The target is an Hpt domain-containing protein from an unclassified Arthrobacter.

Target sequence: MVVHVGRTAAATFASNFLALLQDRLTQVQTALGTANLAAALGAVLSLKTSSAMVGAEQLTRYCTGLEKELREGRIPNADALPRIAADLRPALTDVLASMPPDADG

Starting antibody Fv, numbered sequentially along each chain: VH: EVQLVESGPGLVKPSETLSLTCTVSRFSISKAFWTWIRQPPGKGLEWIGGILYNGITYYSSWAKSRVTISVDTSKNQFSLKLSSVTAADTAVYYCARVNSPLLPFDMDFDLWGQGTLVTVSS VL: DIQMTQSPSSLSASVGDRVTITCQSIKSIWSWSFGWYQQKPGKAPKLLIYEADKLQSGVPSRFSGSGSGTDFTLTISSLQPEDFATYYCAGNHGSSSSATFGQGTKVEIK

Computed backbone of the complex, before any changes:
Amino acid sequence: MVVHVGRTAAATFASNFLALLQDRLTQVQTALGTANLAAALGAVLSLKTSSAMVGAEQLTRYCTGLEKELREGRIPNADALPRIAADLRPALTDVLASMPPDADG
Amino acid sequence: EVQLVESGPGLVKPSETLSLTCTVSRFSISKAFWTWIRQPPGKGLEWIGGILYNGITYYSSWAKSRVTISVDTSKNQFSLKLSSVTAADTAVYYCARVNSPLLPFDMDFDLWGQGTLVTVSS
Amino acid sequence: DIQMTQSPSSLSASVGDRVTITCQSIKSIWSWSFGWYQQKPGKAPKLLIYEADKLQSGVPSRFSGSGSGTDFTLTISSLQPEDFATYYCAGNHGSSSSATFGQGTKVEIK
């Protein structure tokens, strides 16, 4: 049944995630740049949660590392974040292309 | 028993390209991040770079201009090419697996090849 | 660019001694990307500690790691004859261009 959720529904989930991705990245980078621990943790958790929901495992793991540093009271360097985020569109597109077409017919 | 084995010429002439292959046994190359590390004789370890199964590469800052790392999933292998070698590139070269399959710069190299000495000599 | 400096560069100790090796970086290192390695002559390095303080499977419990940020420590609680080796720290500050190893600490058994 889940296998037949369909390409259209999966594409909508990925598209919604990608539409908000840049705002979430900006929130993380701004909070880290201003050394605001509470804001950074909130922004990182939002990014972590949304990336986990769409199966963006590399971004989820990176956010887990940022979260761990922040919970220990440190402002981490996130220099790899733009590269990891930029790789998401092709990766999500490749996953969608490998899914079977909708079988509703 | 997962194994990594480095192979390639042990002697390379200056200005030529050093070329090594790491063969992975009993583990799918598609399930991890793979890296090259070298050690000049009598010196410490130096991270060169790595490759994820889908071809995405990461390099140390010095490696970007001279190093190409590639993967061949059909042969379960990944490779290192280092161009324009000098005597400073003489080292034991190791391939290694990153325990976490997700980030190319996790530093938890849990499995290493035995290493191969490459000497750059005229 | 990250430089990680280990202290001491070498040491001699007796079986049963507590041995402490430190690794220091000018820039903060991600704790979860930080590890310690043991290398015996003619052999590949062996992972001892990952994520700064987690013991790798199969490594004796006399090895432990601690620290965060710019200062990390490897401790051998009771040195054994098989522990003579060179020890390396490894880490980065969240980018691939910062991945590096310390210069090593040689531990010799008296």
């Amino acid at each position: 049944m889940v296998v037949h959720v369909g390409r259209t529904a999966a594409a909508t989930f990925a598209s919604n995630f990608l539409a908000l991705l840049q705002d979430r990245l900006t929130q993380v980078q701004t909070a880290l740049g201003t050394a605001n621990l509470a804001a950074a943790l909130g922004a990182v958790l939002s990014l972590k949660t949304s990336s986990a929901m769409v199966g963006a495992e590399q971004l989820t793991r990176y956010c887990t590392g940022l979260e761990k540093e922040l919970r220990e009271g440190r402002i981490p360097n996130a220099d790899a974040l733009p590269r990891i985020a930029a790789d998401l569109r092709p990766a999500l597109t490749d996953v969608l292309a490998s899914m079977p077409p909708d079988a509703d017919g | 028993e997962v194994q990594l084995v480095e192979s390639g010429p042990g002697l390379v002439k200056p200005s030529e390209t050093l070329s090594l292959t790491c063969t992975v046994s009993r583990f799918s190359i598609s399930k991890a991040f793979w890296t090259w590390i070298r050690q000049p004789p009598g010196k410490g370890l130096e991270w060169i770079g790595g490759i994820l199964y889908n071809g995405i590469t990461y390099y140390s800052s010095w490696a970007k201009s001279r190093v190409t790392i590639s993967v061949d999933t059909s042969k379960n292998q990944f490779s290192l090419k280092l161009s324009s070698v000098t005597a400073a590139d003489t080292a034991v070269y190791y391939c290694a697996r990153v325990n976490s399959p997700l980030l190319p710069f996790d530093m938890d190299f849990d499995l290493w090849g035995q290493g191969t000495l490459v000497t750059v000599s005229s | 660019d990250i430089q990680m400096t280990q202290s001491p560069s070498s040491l001699s100790a007796s079986v049963g001694d507590r041995v402490t090796i430190t690794c220091q970086s000018i820039k903060s290192i991600w704790s979860w990307s930080f590890g310690w390695y043991q290398q015996k002559p003619g052999k590949a390095p062996k992972l001892l500690i990952y994520e700064a303080d987690k013991l790798q499977s199969g490594v004796p419990s006399r090895f432990s790691g601690s620290g965060s940020g710019t200062d990390f420590t490897l401790t051998i609680s009771s040195l054994q004859p098989e522990d003579f080796a060179t020890y390396y720290c490894a880490g980065n500050h969240g980018s691939s261009s910062s991945a590096t190893f310390g210069q090593g600490t040689k531990v010799e058994i008296k």

Every structure and every effect on binding described here is a computational prediction, not a measurement.

The first design makes the swap H:Y58R and ranks far below the start (H: and L: mark the binder's heavy and light chains, and target residues have no prefix). The tyrosine, in CDR-H2, lies against R83. An arginine would put one positive charge beside another, which may explain why the model finds no reliable pose for the complex.

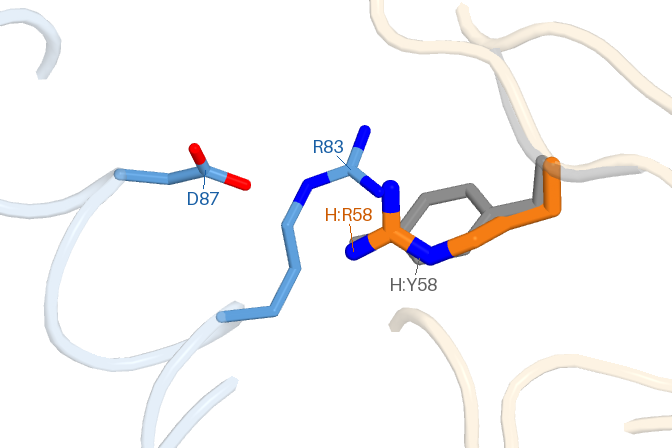
H:Y58R near R83 and D87, with the old side chain in gray, the new one in orange and target residues in blue. In every panel, a dashed line is a polar contact in that particular model; a bond that most other predictions lack is treated as absent in the text.

H:Y58M + H:F105H brings a large predicted loss. Two aromatic rings are replaced, the one against R83 and one in CDR-H3 that rests on Y62 and A80, and the binder's placement becomes uncertain. Flexible methionine and polar histidine may fit these surfaces less well, but their effects cannot be separated.

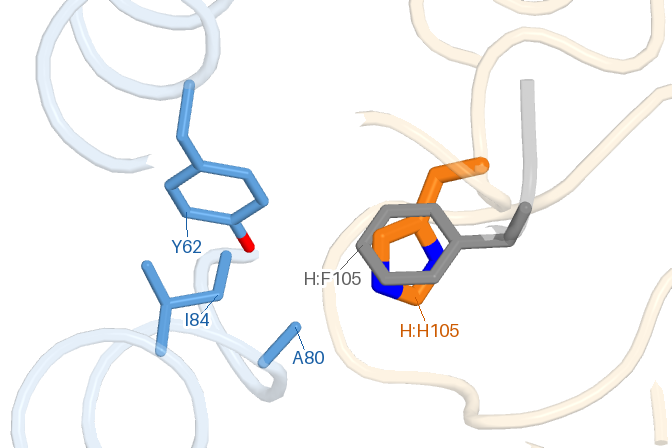
H:F105H beside target residues Y62, A80 and I84.

With L:S95M, computed binding goes down sharply. This CDR-L3 serine only grazes D79 and A80, yet the methionine design has no dependable pose. A plausible reading is that the site lacks room for a long side chain.

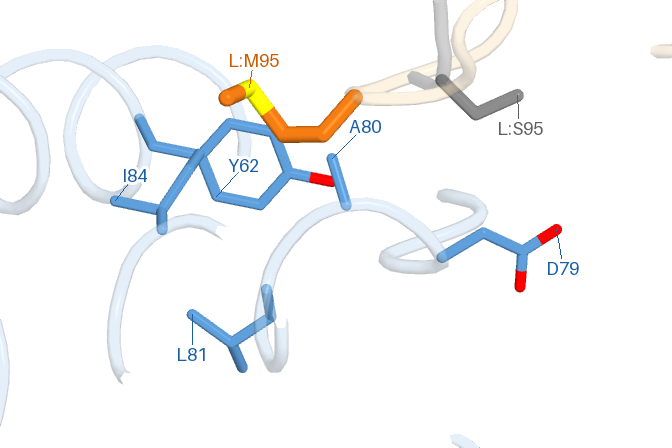
L:S95M with nearby target residues, including Y62, D79 and A80.

H:K31L + L:H93W scores far below the start. The CDR-H1 lysine has no lasting contact, while the CDR-L3 histidine leans on N77. The larger tryptophan could crowd that target loop, but the pose is unresolved and either swap may be responsible.

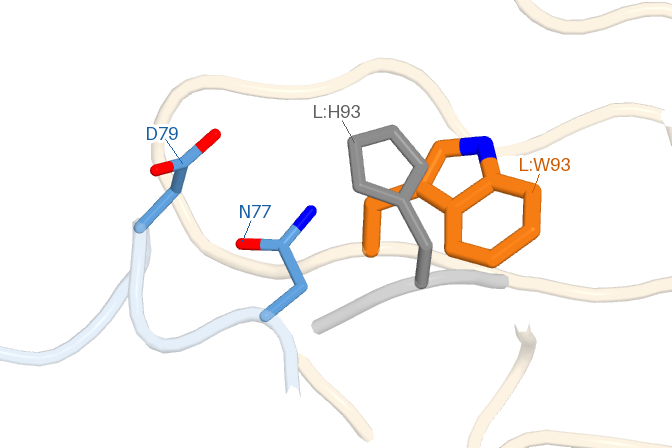
L:H93W next to target residues N77 and D79.

L:S31T gives a large predicted gain. In CDR-L1, the serine hydrogen-bonds to E69 through its backbone. Threonine keeps that bond and also hydrogen-bonds to R74 and packs against it, probably because it retains a hydroxyl while adding a methyl group.

The whole binder shifts as well. H:N54 gains a hydrogen bond to E57, H:Y58 settles against Q58, and H:K64 approaches the like charge of R83. Meanwhile H:I56 leaves D87, and the hydrogen bonds from the H:T57 backbone to R83 and from H:S100 to R61 disappear. The gain may therefore reflect the new pose as well as the local contacts. This design becomes the parent, on which the next swaps are made.

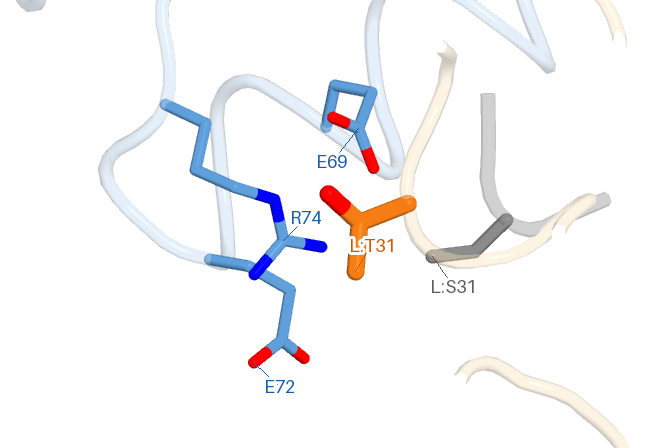
L:S31T with target residues E69, E72 and R74.

L:S97N ranks lower than the parent. The CDR-L3 serine brushes R83, whereas asparagine holds no contact. The pose moves, restoring the H:T57 bond to R83 but separating H:N54 from E57 and H:Y58 from Q58. Even a peripheral swap can rearrange the other chain's contacts.

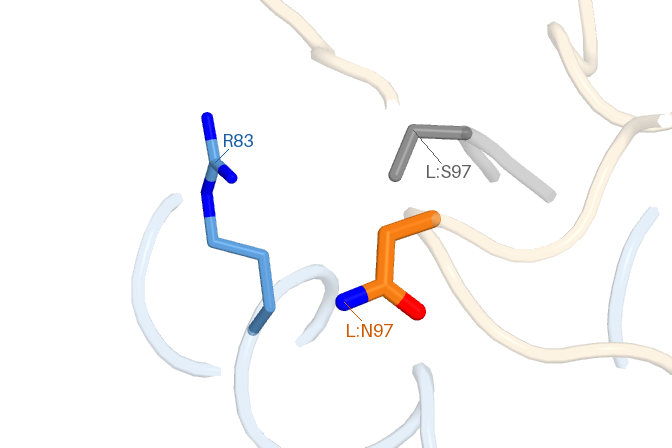
L:S97N near target residue R83.

H:I29D + L:S97N is also predicted to impair binding. Neither new residue steadily touches the target, nor does the original CDR-H1 isoleucine. H:K31 gains a salt bridge to E57, but the H:N54 and H:Y58 contacts go again. Since L:S97N loses on its own, the most that can be said of the aspartate is that it offers no rescue.

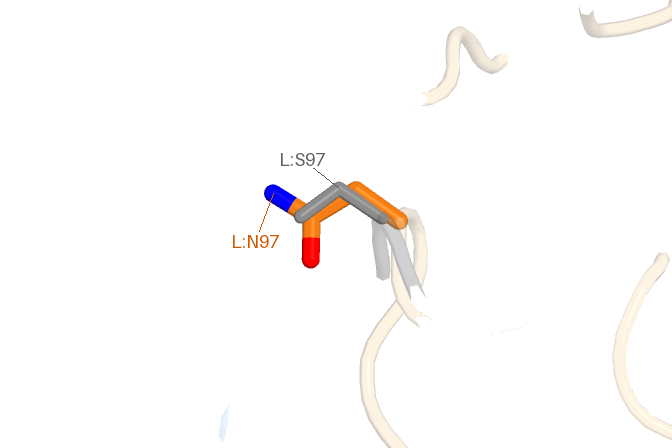
L:S97N, with no target residue close enough to draw.

Computed binding falls steeply with H:V98A + H:P101K. Of these two CDR-H3 residues, only the proline reaches the target, skimming R61, and neither replacement makes a stable contact. The binder shifts and gives up the same contacts with E57 and Q58. A change in loop shape is a possible cause.

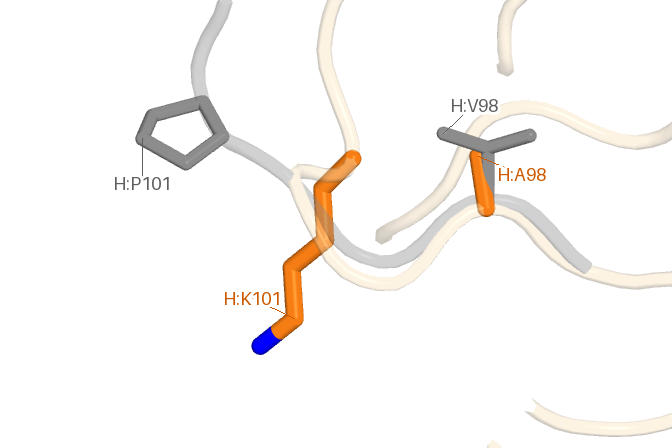
H:V98A + H:P101K, with no target residue in drawing range.

H:L103F + L:G94L ranks far lower. In the parent, the CDR-H3 leucine lightly touches R61, and the backbone of the CDR-L3 glycine hydrogen-bonds to Y62. Both swaps add bulk at the interface, so crowding at either site could explain why no clear pose emerges.

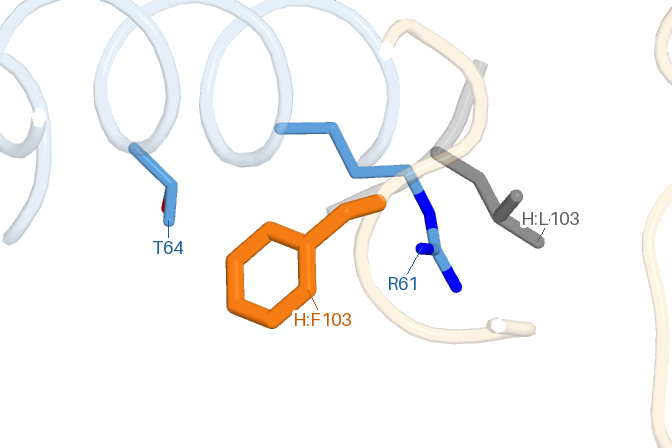
H:L103F beside target residues R61 and T64.

L:S98E produces a predicted loss. Neither serine nor glutamate at this CDR-L3 position engages the target consistently. The swap adds a negative charge, but the contacts do not explain the result.

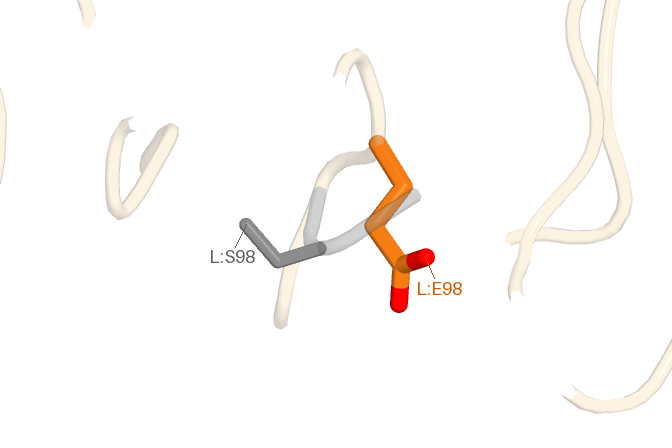
L:S98E, with no target residue near enough to show.

H:K31D scores below the parent. Neither side chain has a regular partner on the target, yet the charge reversal moves the binder. The H:N54 and H:Y58 contacts are lost, along with a salt bridge from L:K27 to D79. The effect appears indirect, perhaps through longer-range electrostatics.

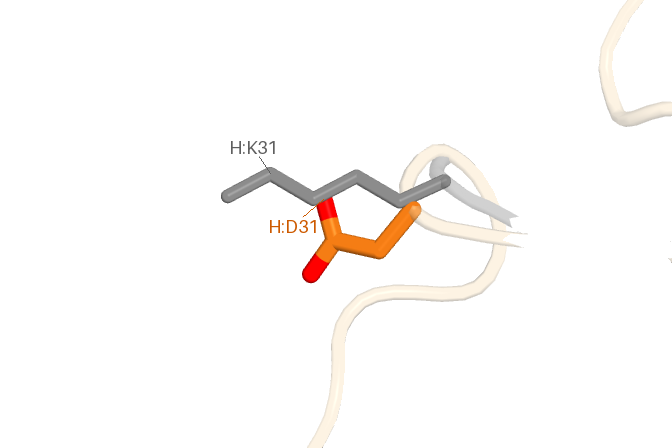
H:K31D, with the target too distant to draw.

H:P101K alone gives a large predicted loss. The light touch on R61 vanishes, lysine finds no partner, and the pose again sheds the H:N54 and H:Y58 contacts. This swap is thus damaging without H:V98A. Proline restricts the backbone, so its likely role is to hold CDR-H3 in shape.

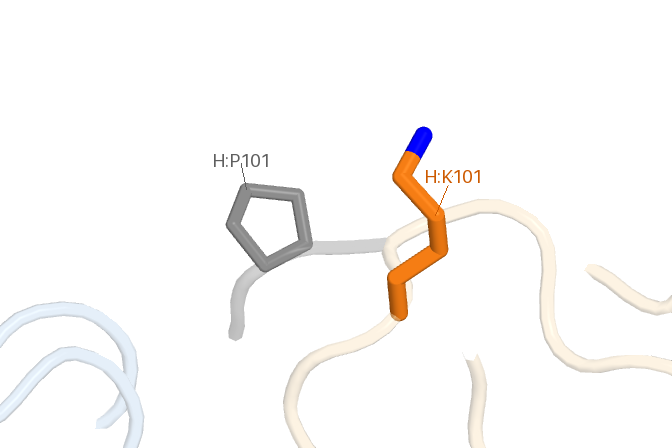
H:P101K, with no target residue close enough to appear.

L:K27Y + L:S95M is predicted to impair binding severely. Tyrosine cannot replace the CDR-L1 lysine's salt bridge to D79, and methionine enlarges a serine that just reaches Y62, A80 and R83. No trustworthy pose results. Because L:S95M is already costly in the starting design, the value of the salt bridge remains unknown.

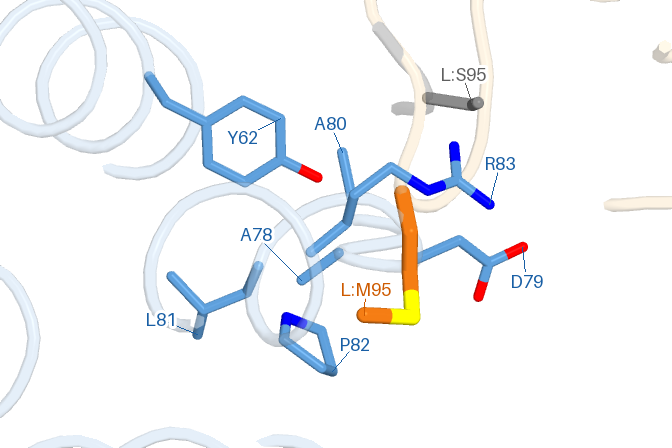
L:S95M amid target residues including Y62, D79, A80 and R83.

H:Y53P ranks far below the parent. Neither residue at this CDR-H2 position keeps a target contact, though H:L102 takes over from H:P104 in packing against R61. That small exchange hardly explains the loss. Proline may distort the loop, or the tyrosine ring may support the binder's own structure.

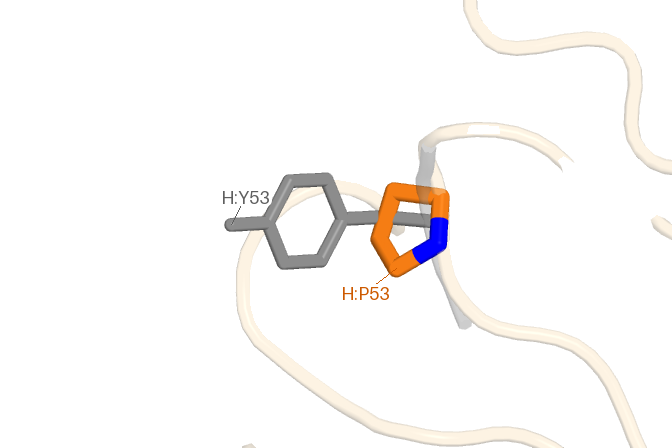
H:Y53P, with no target residue within drawing distance.

For H:Y58F + H:P104V, computed binding goes far down. The tyrosine lies against Q58 and the CDR-H3 proline against R61, while their replacements cannot be placed with confidence. The missing hydroxyl, the freer backbone or both could matter, even though size changes little.

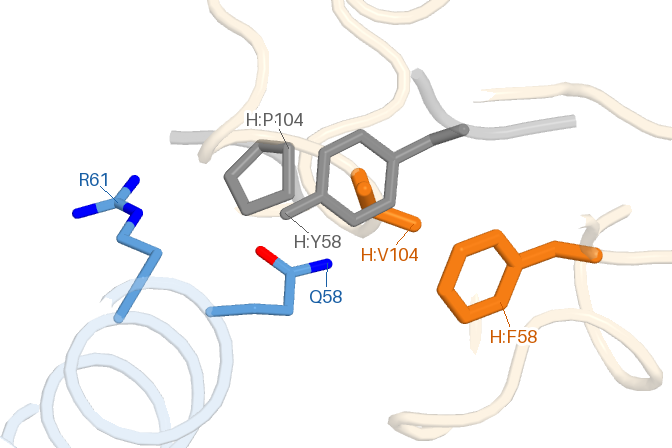
H:Y58F + H:P104V with target residues Q58 and R61.

H:F105E + L:W32E scores far lower. The phenylalanine rests on Y62. The CDR-L1 tryptophan covers G65, K68 and E69, and hydrogen-bonds to the G65 backbone and, through its own backbone, to E69. Glutamates remove both rings and bring negative charge toward E69, which probably accounts for the lack of a settled pose, though neither swap is tested alone.

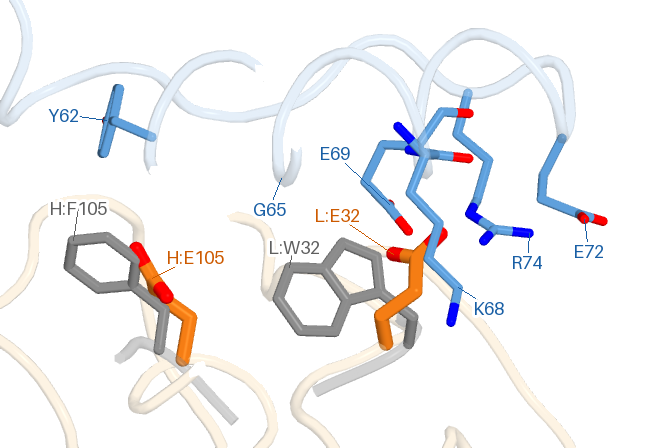
H:F105E + L:W32E with target residues including Y62, G65, K68 and E69.

H:L52E + L:G94P is predicted to improve binding. The CDR-H2 leucine packs against R61, and glutamate keeps that packing while adding a salt bridge, suiting both the arginine's hydrocarbon stem and its charged tip. Proline gives up the glycine's backbone bond to Y62 and only brushes N77, D79 and A80. Elsewhere, L:T31 gains another hydrogen bond to E69, and L:E51 nears the like charge of E72. The salt bridge is an appealing explanation, but a stiffer CDR-L3 could also contribute. Both swaps are kept.

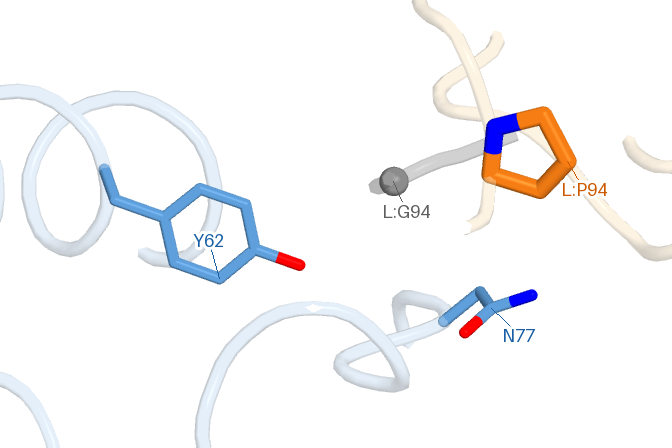
L:G94P near target residues Y62 and N77.

The best design overall carries H:L52E + L:S31T + L:G94P. It ranks far above the start, and its interface is modelled with confidence.

Final sequence: VH: EVQLVESGPGLVKPSETLSLTCTVSRFSISKAFWTWIRQPPGKGLEWIGGIEYNGITYYSSWAKSRVTISVDTSKNQFSLKLSSVTAADTAVYYCARVNSPLLPFDMDFDLWGQGTLVTVSS VL: DIQMTQSPSSLSASVGDRVTITCQSIKSIWTWSFGWYQQKPGKAPKLLIYEADKLQSGVPSRFSGSGSGTDFTLTISSLQPEDFATYYCAGNHPSSSSATFGQGTKVEIK

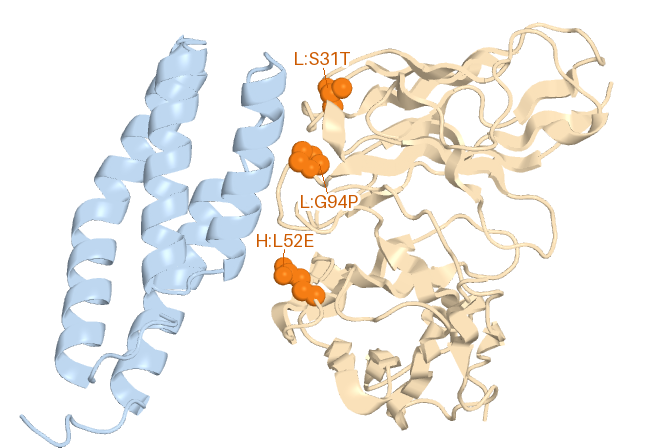
The final complex, with the target in pale blue, the binder in pale orange and the side chains of H:L52E + L:S31T + L:G94P as orange spheres.

Against this target, the predictions favor aromatic side chains over the helical surface from R61 to E69. H:F105 covers R61 and Y62, L:W30 spans Y62, G65, L66 and P76, and L:W32 lies across G65, K68 and E69. G65 has no side chain, which probably leaves room for the two broad tryptophans. Smaller nonpolar residues extend the packing, with H:P104 on R61, H:L103 on T64 and K68, and H:I56 on E57.

Around this core, the favored design has matched polar partners. Threonine at L:31, bonding to E69 and R74, is the only swap that gives a predicted gain by itself. Glutamate at H:52, facing R61, is favored together with proline at L:94. Salt bridges from L:K27 to D79 and from L:E51 to K68, plus backbone hydrogen bonds to Q58 and N77, complete the rim.

The predictions argue against arginine at H:58, methionine at L:95, asparagine at L:97, and acids with no partner at H:31 or L:98. They also favor keeping the core aromatics and leaving H:P101 and H:Y53 in place, since residues with little or no target contact may still shape the loops that make the interface.